Substitutions in a nanobody against a Microbacterium site-specific integrase

The nanobody covered a mostly helical, alanine-rich surface of a site-specific integrase from Microbacterium, along with a short loop between the helical stretches. The structures and all changes in binding described here came from computation, not experiment.

Target sequence, possibly a single domain: MQLDRALDTYLRHVTIERGLSAHTVAAYRRDLGPYRQWLTGRGIDDSTQVTPALVTEFIAERAASDPPPAATSLARLQSSVRGCTGSSSSKASTPSTRRRT

Starting nanobody: QVQLQESGGGLVQAGGSLRLSCAASGITFGKNVMAWYRQTPGKQRERIAIITSFGKIIYVDSVKGRFTISRDDAKNTMYLQMNSLIPEDTAVYYCNLMLIDEDGIPDFWGRGTQVTVSS

Structure prediction before any mutation:
């Protein structure tokens, strides 16, 4: 699937499944922006080009951000990223919107 | 059951050197991110160096050129070589590991090792 279509399909699916507001969906789209840019910078424009190793490398690079992100924030980002561009895993998983407080 | 154990801390004169070790046990060696943090009394814990399974290394400005992070995967151990120590480096140093797994990113912390730099 073309990368932009994969992102839009994921956002639409999450919106329906969780009844998210337009404001919340816009925040998800904004948070996935760095992932799209990072993939594009690596010459990736189709979701079938995304491997589990590539996702792991992106997450590791985000972990090095300043200030350091919480591990739970990285885990939620990874869940969204895997849901949006797929995974080679046979396990089906749905990203959670539950926030840590 | 991942456990992290720091060692190599102690008292050292200003200008001296120490090498910290963080031994990891109970881990399946997948992709991970390891870091050194330090904390002084009354301040928030700060990350001073990070090393990824992909070879990326980042330091905060206050330790660049003096501290070197490294890892030995055969021994499941991360190191922090600390040179040209100054009294401001006095802190408890903590090892941190984030395991990047398909189902989540659990993180683990050591109990810390004290480093005291006397003037």
């Amino acid at each position: 699937m073309q990368l932009d279509r994969a992102l839009d399909t994921y956002l639409r699916h999450v919106t329906i499944e969780r009844g998210l507001s337009a404001h919340t969906v816009a925040a998800y789209r904004r948070d996935l922006g760095p992932y799209r840019q990072w993939l594009t910078g690596r010459g990736i424009d189709d979701s079938t080009q995304v491997t589990p190793a590539l996702v792991t490398e992106f997450i590791a690079e985000r972990a090095a951000s300043d200030p350091p992100p919480a591990a739970t924030s990285l885990a939620r980002l990874q869940s969204s990223v895997r849901g949006c561009t797929g995974s080679s895993s046979s396990k089906a998983s749905t990203p959670s919107t539950r926030r840590r407080t | 059951q991942v456990q992290l154990q720091e060692s190599g801390g102690g008292l050292v004169q200003a200008g001296g050197s120490l090498r910290l070790s963080c031994a990891a046990s109970g881990i399946t060696f997948g992709k991970n991110v390891m870091a050194w943090y330090r904390q002084t009394p009354g301040k928030q814990r700060e990350r001073i160096a990070i090393i990824t399974s992909f070879g990326k290394i980042i330091y905060v400005d206050s330790v660049k050129g003096r501290f070197t992070i490294s890892r030995d995967d055969a021994k499941n151990t991360m190191y922090l070589q600390m040179n040209s120590l100054i009294p401001e480096d006095t802190a408890v140093y903590y090892c941190n590991l984030m395991l990047i797994d398909e189902d989540g990113i659990p993180d683990f912390w050591g109990r810390g090792t004290q480093v005291t730099v006397s003037s």

Numbering runs sequentially along each chain rather than following an antibody scheme. Every substitution was made in the nanobody, on the best design so far.

The first variant, F54R, replaced a CDR2 phenylalanine that lay against the target's Thr56, Glu57 and Ala60. Predicted affinity fell sharply, and no reliable binding pose emerged. Arginine could in principle pair with Glu57, but a flexible, charged side chain was probably a poor replacement for a ring resting on the helix.

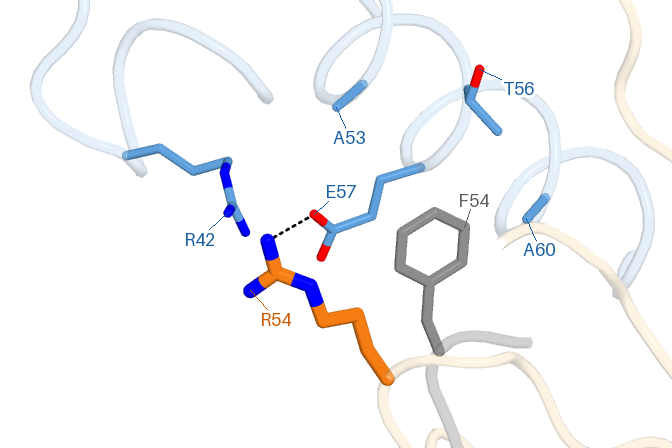
F54R near target Thr56, Glu57 and Ala60, with the old side chain in gray, the new one in orange and target residues in blue. These views use one predicted model apiece and draw its polar contacts as dashes; the text counts only contacts that most of the models share.

In CDR3, M98L exchanged a methionine that packed against the target's Leu74. It was predicted to be neutral. Leucine only grazed target Ala63 and Leu74, so close packing here seemed to matter little.

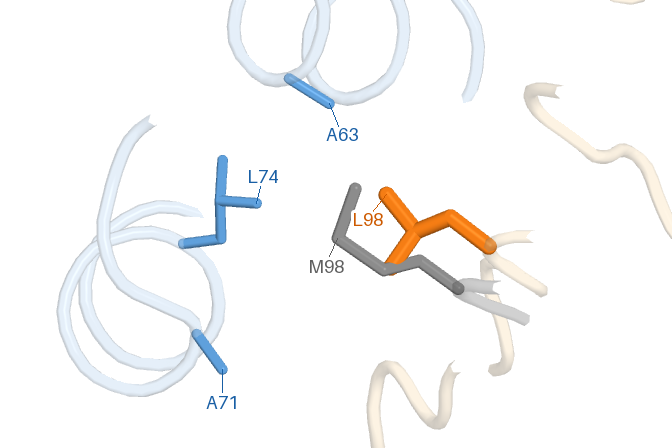
M98L with target Ala63, Ala71 and Leu74.

K56L altered a CDR2 lysine that just brushed the target's Glu61. This variant was far less likely to bind, by the model, and had no convincing pose. So faint an original contact did not explain so large an effect.

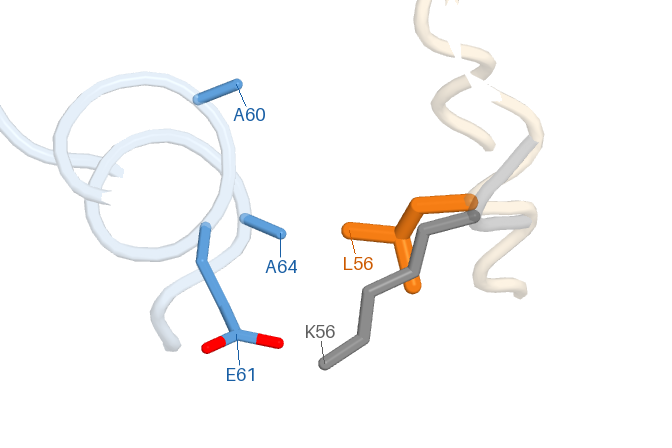
K56L laid onto the earlier design's pose, near target Ala60, Glu61 and Ala64.

F54L put an aliphatic residue in place of the ring covering target Thr56, Glu57 and Ala60. Predicted affinity was lower. Leucine kept only the contact with Glu57. Together with the arginine result, this suggested that the site favored a broad, flat hydrophobic side chain able to span all three residues.

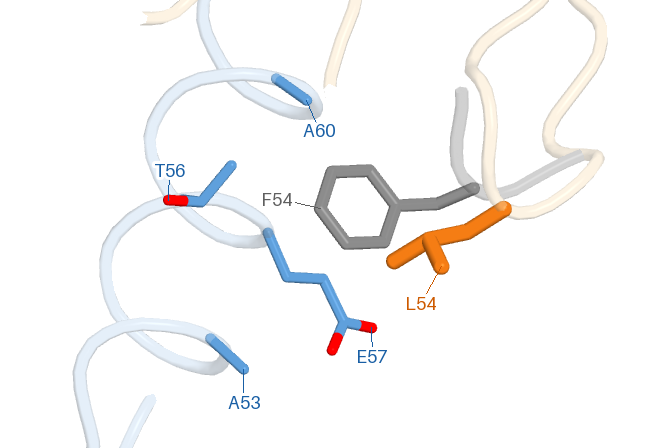
F54L with target Ala53, Thr56, Glu57 and Ala60.

T52Y enlarged a CDR2 threonine that sat against the target's Ala60. The substitution was computed to be strongly unfavorable, leaving no dependable pose. An alanine lets a partner come close to the helix backbone, and there was probably no room for tyrosine in that gap.

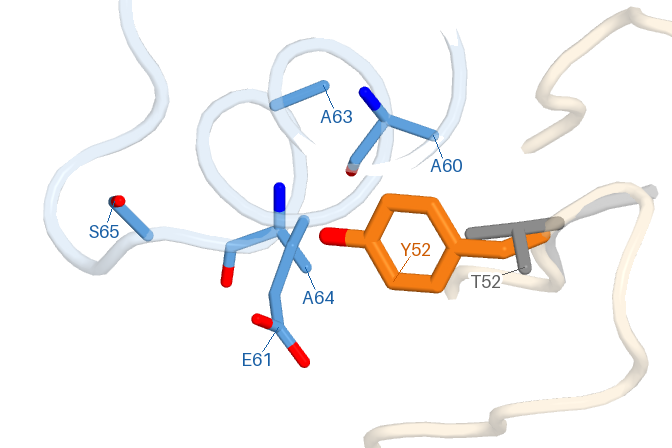
T52Y overlaid on the earlier pose, with target Ala60, Glu61, Ala63 and Ala64.

I105G removed the CDR3 side chain that contacted target Leu74, Ala75 and Gln78. It was predicted to be highly deleterious, and the nanobody could not be placed with confidence. Glycine likely gave up a hydrophobic anchor while also making the loop more flexible.

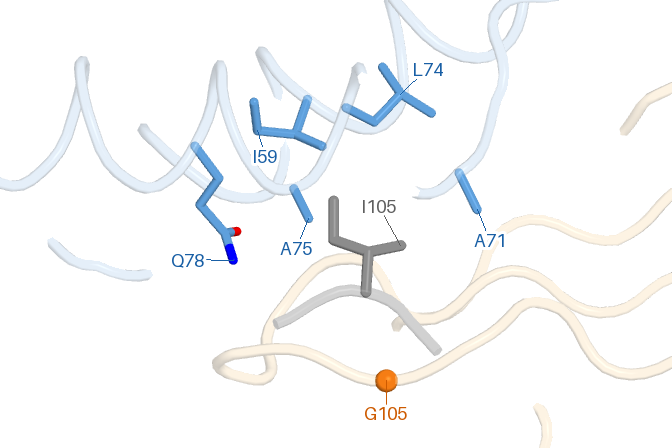
I105G on the earlier pose, with target Leu74, Ala75 and Gln78.

D103P changed a CDR3 aspartate with no consistent target contact. Predicted affinity decreased greatly, with no trustworthy pose. Lost contacts could not account for this. Proline restricts the backbone and lacks an amide hydrogen, so it may have distorted the loop that presented the neighboring contact residues.

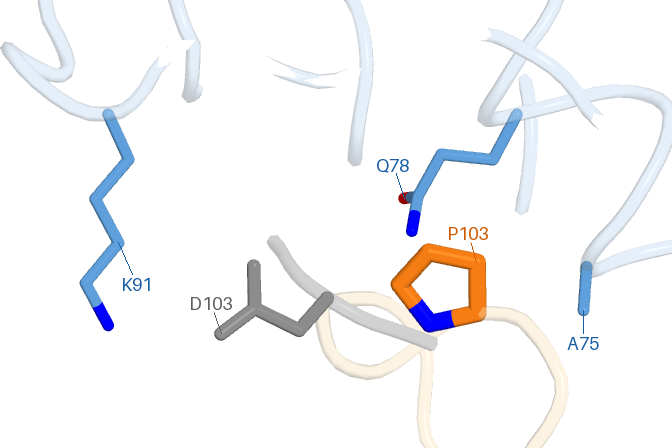
D103P superimposed on the earlier pose, with target Ala75, Gln78 and Lys91.

I50W placed tryptophan where a CDR2 isoleucine met the target's Ala64. The model made this variant much less likely to bind and settled on no clear pose. As at nanobody position 52, a large ring probably could not fit against the closely approaching helix.

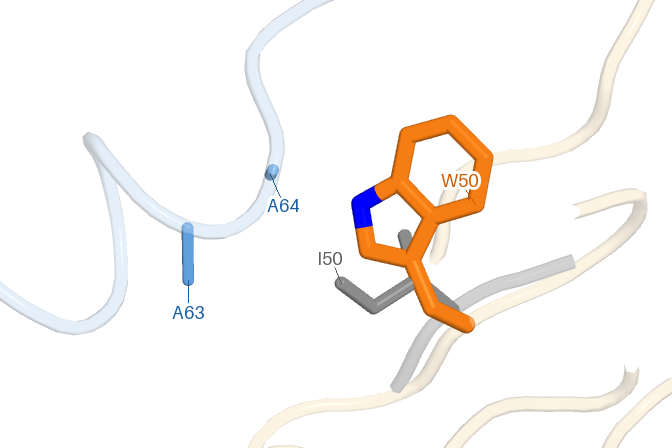
I50W laid onto the earlier pose, beside target Ala63 and Ala64.

I58R replaced another CDR2 isoleucine resting on target Ala64. It was predicted to be beneficial, and this became the best design so far. Arginine still packed on Ala64, presumably through its aliphatic stem. Its positive charge may have suited the nearby target Asp66, although no salt bridge was seen.

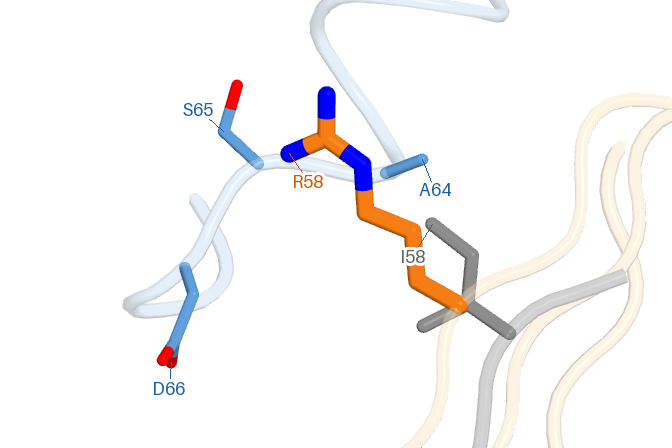
I58R with target Ala64, Ser65 and Asp66.

With I58R carried forward, D101G removed the side chain of a CDR3 aspartate that made a backbone hydrogen bond with the target's Gln78. Predicted affinity was essentially unchanged. Glycine kept that bond, which likely explained why the side chain was dispensable. Nanobody Glu102 lost its packing on target Arg82 at no evident cost.

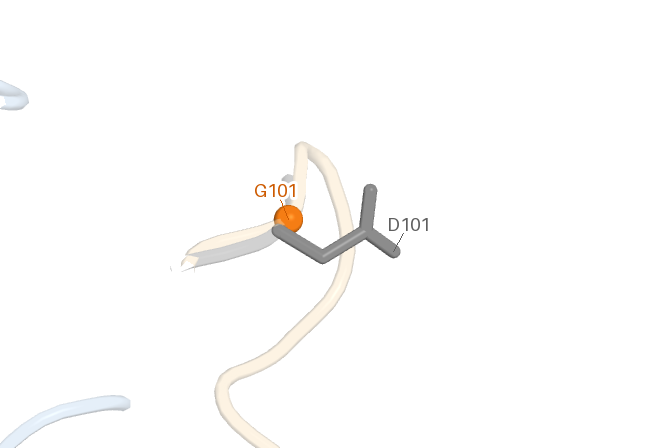
D101G, with no target residue close enough to be drawn.

E102K reversed the charge of a CDR3 glutamate that packed on the target's Arg82 and formed a salt bridge with it. The change was computed to be neutral. Lysine retained the packing without the bridge, suggesting that this ion pair contributed little, as is common where water can compete.

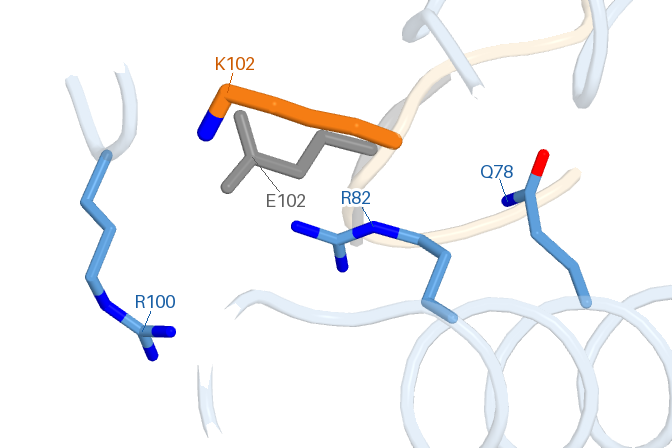
E102K with target Gln78, Arg82 and Arg100.

R58K swapped the arginine lying on target Ala64 for the other strongly basic residue. Predicted affinity stayed about level, and arginine was retained. Lysine hydrogen-bonded to the Ala64 backbone instead. Either long, positive side chain appeared to serve at the end of this helix.

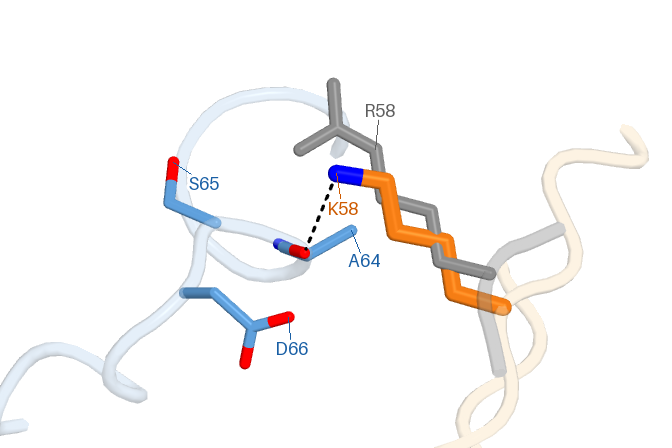
R58K with target Ala64, Ser65 and Asp66.

K56L was then tried in the design containing Arg58, again replacing the lysine that lightly touched target Glu61. This time it was predicted to be neutral, with leucine packing against Glu61. Arg58 may have made the pose more tolerant, though the contacts did not show how. The lysine's importance apparently depended on the background.

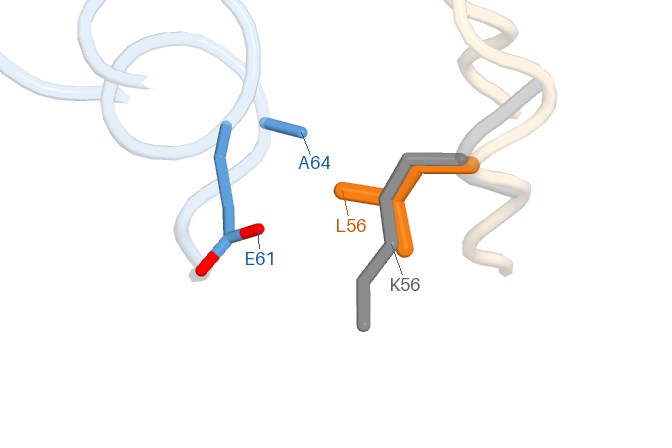
K56L with target Glu61 and Ala64.

D107E lengthened a CDR3 aspartate that had no stable contact with the target. Predicted affinity increased, making I58R+D107E the best design so far. Glutamate packed on the target's Ala71. Since the charge was the same, the extra methylene probably supplied the reach needed for that contact.

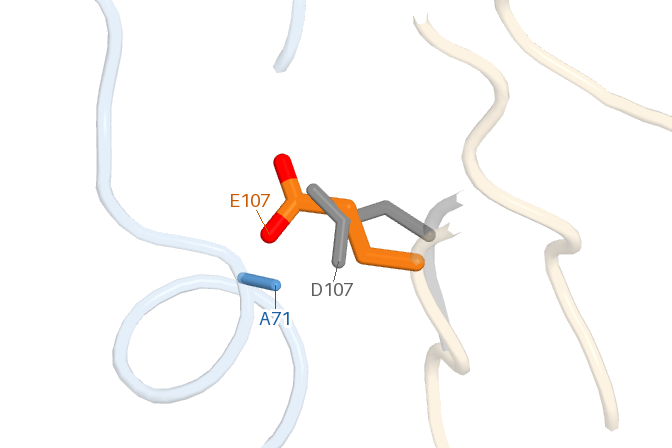
D107E with target Ala71.

M98L was revisited on this background, where the methionine contacted both Ala71 and Leu74 of the target. The variant was about as likely to bind, by the model. Leucine made only glancing contacts with target Ala63, Ala71 and Leu74, again suggesting that a looser hydrophobic fit sufficed.

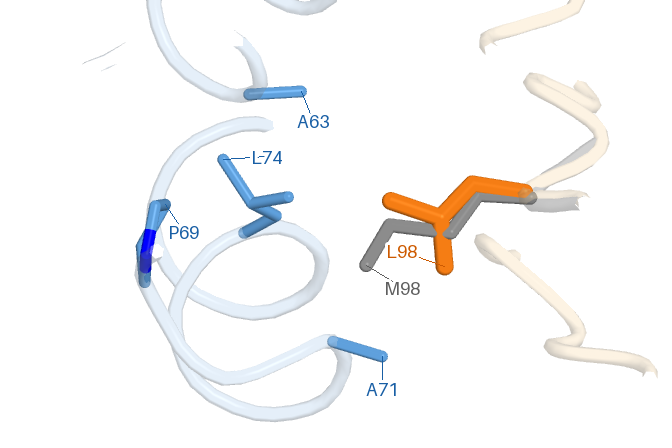
M98L with target Ala63, Pro69, Ala71 and Leu74.

V33W enlarged the CDR1 valine seated against target Ala60 and Ala63. It was predicted to be severely deleterious and yielded no credible pose. Tryptophan likely held the nanobody away from the same flat alanine patch faced by its positions 50 and 52.

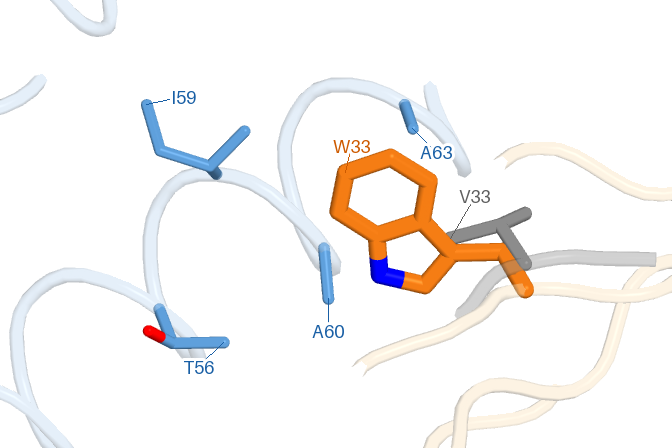
V33W with target Thr56, Ile59, Ala60 and Ala63.

D103H returned to the CDR3 aspartate that lacked a lasting target contact. It was computed to be neither favorable nor unfavorable. Histidine also made no steady contact, and nanobody Glu102 slipped off target Arg82. This tolerance supported the idea that proline's effect had come from the backbone rather than from the lost charge.

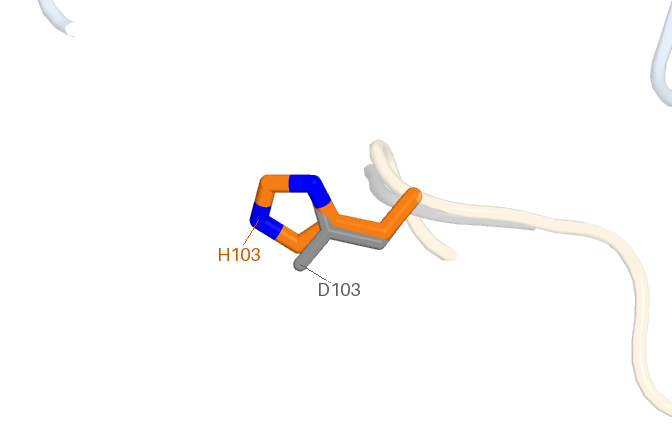
D103H, with no target residue near enough to be shown.

G104Y added a ring to a CDR3 glycine that skimmed the target's Gln78. Predicted affinity hardly moved. Tyrosine only brushed target Ala75 and Gln78, but other contacts shifted. The backbone hydrogen bond to Gln78 from nanobody Asp101 gave way to bonds from Ile100 and Glu102, and Glu102 stopped packing on target Arg82. Nanobody Lys56 also gained a salt bridge with target Glu61. These gains and losses may have offset one another.

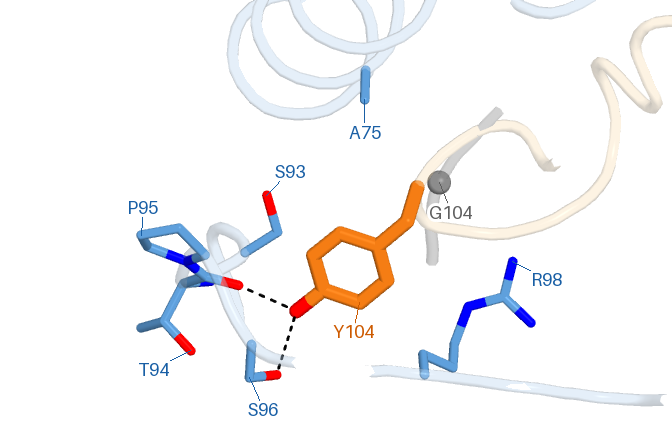
G104Y with the old binder laid onto the new pose, near target Ala75, Thr94, Pro95 and Ser96.

The best design overall was I58R+D107E, with much higher predicted affinity than the start and a moderately confident modelled interface. In that model, nanobody Arg58 packed on target Asp66, and Glu107 on target Ala71.

Final nanobody: QVQLQESGGGLVQAGGSLRLSCAASGITFGKNVMAWYRQTPGKQRERIAIITSFGKIRYVDSVKGRFTISRDDAKNTMYLQMNSLIPEDTAVYYCNLMLIDEDGIPEFWGRGTQVTVSS

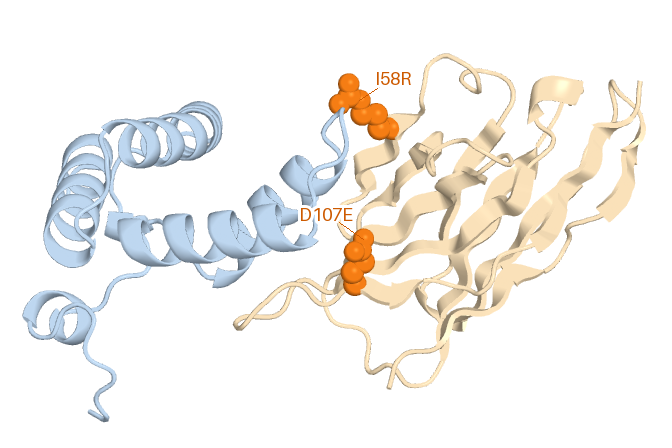
The final complex, with the target in pale blue, the nanobody in pale orange and the side chains that differ from the start as orange spheres.

For this target, the predictions favored a close fit of compact nanobody side chains, Val33, Ile50 and Thr52, against the target's Ala60, Ala63 and Ala64. They also favored the ring of nanobody Phe54 over target Thr56, Glu57 and Ala60, and hydrophobic Ile105 against target Leu74 and Ala75. The gains came from a long basic residue at nanobody position 58 and a glutamate at 107 that reached target Ala71. Nanobody Arg47, hydrogen-bonded to the target backbone from Ala63 to Ser65, and Ile100, packed on target Thr56, Ile59 and Ala60, also formed part of the interface but were never varied.

Nanobody positions 98 and 101 to 104 each accepted a substitution without predicted gain, and replacing Lys56 was tolerated only with Arg58 present. The predictions argued against bulky aromatics at positions 33, 50 and 52, losing the ring at 54, proline at 103, and stripping the side chain from 105.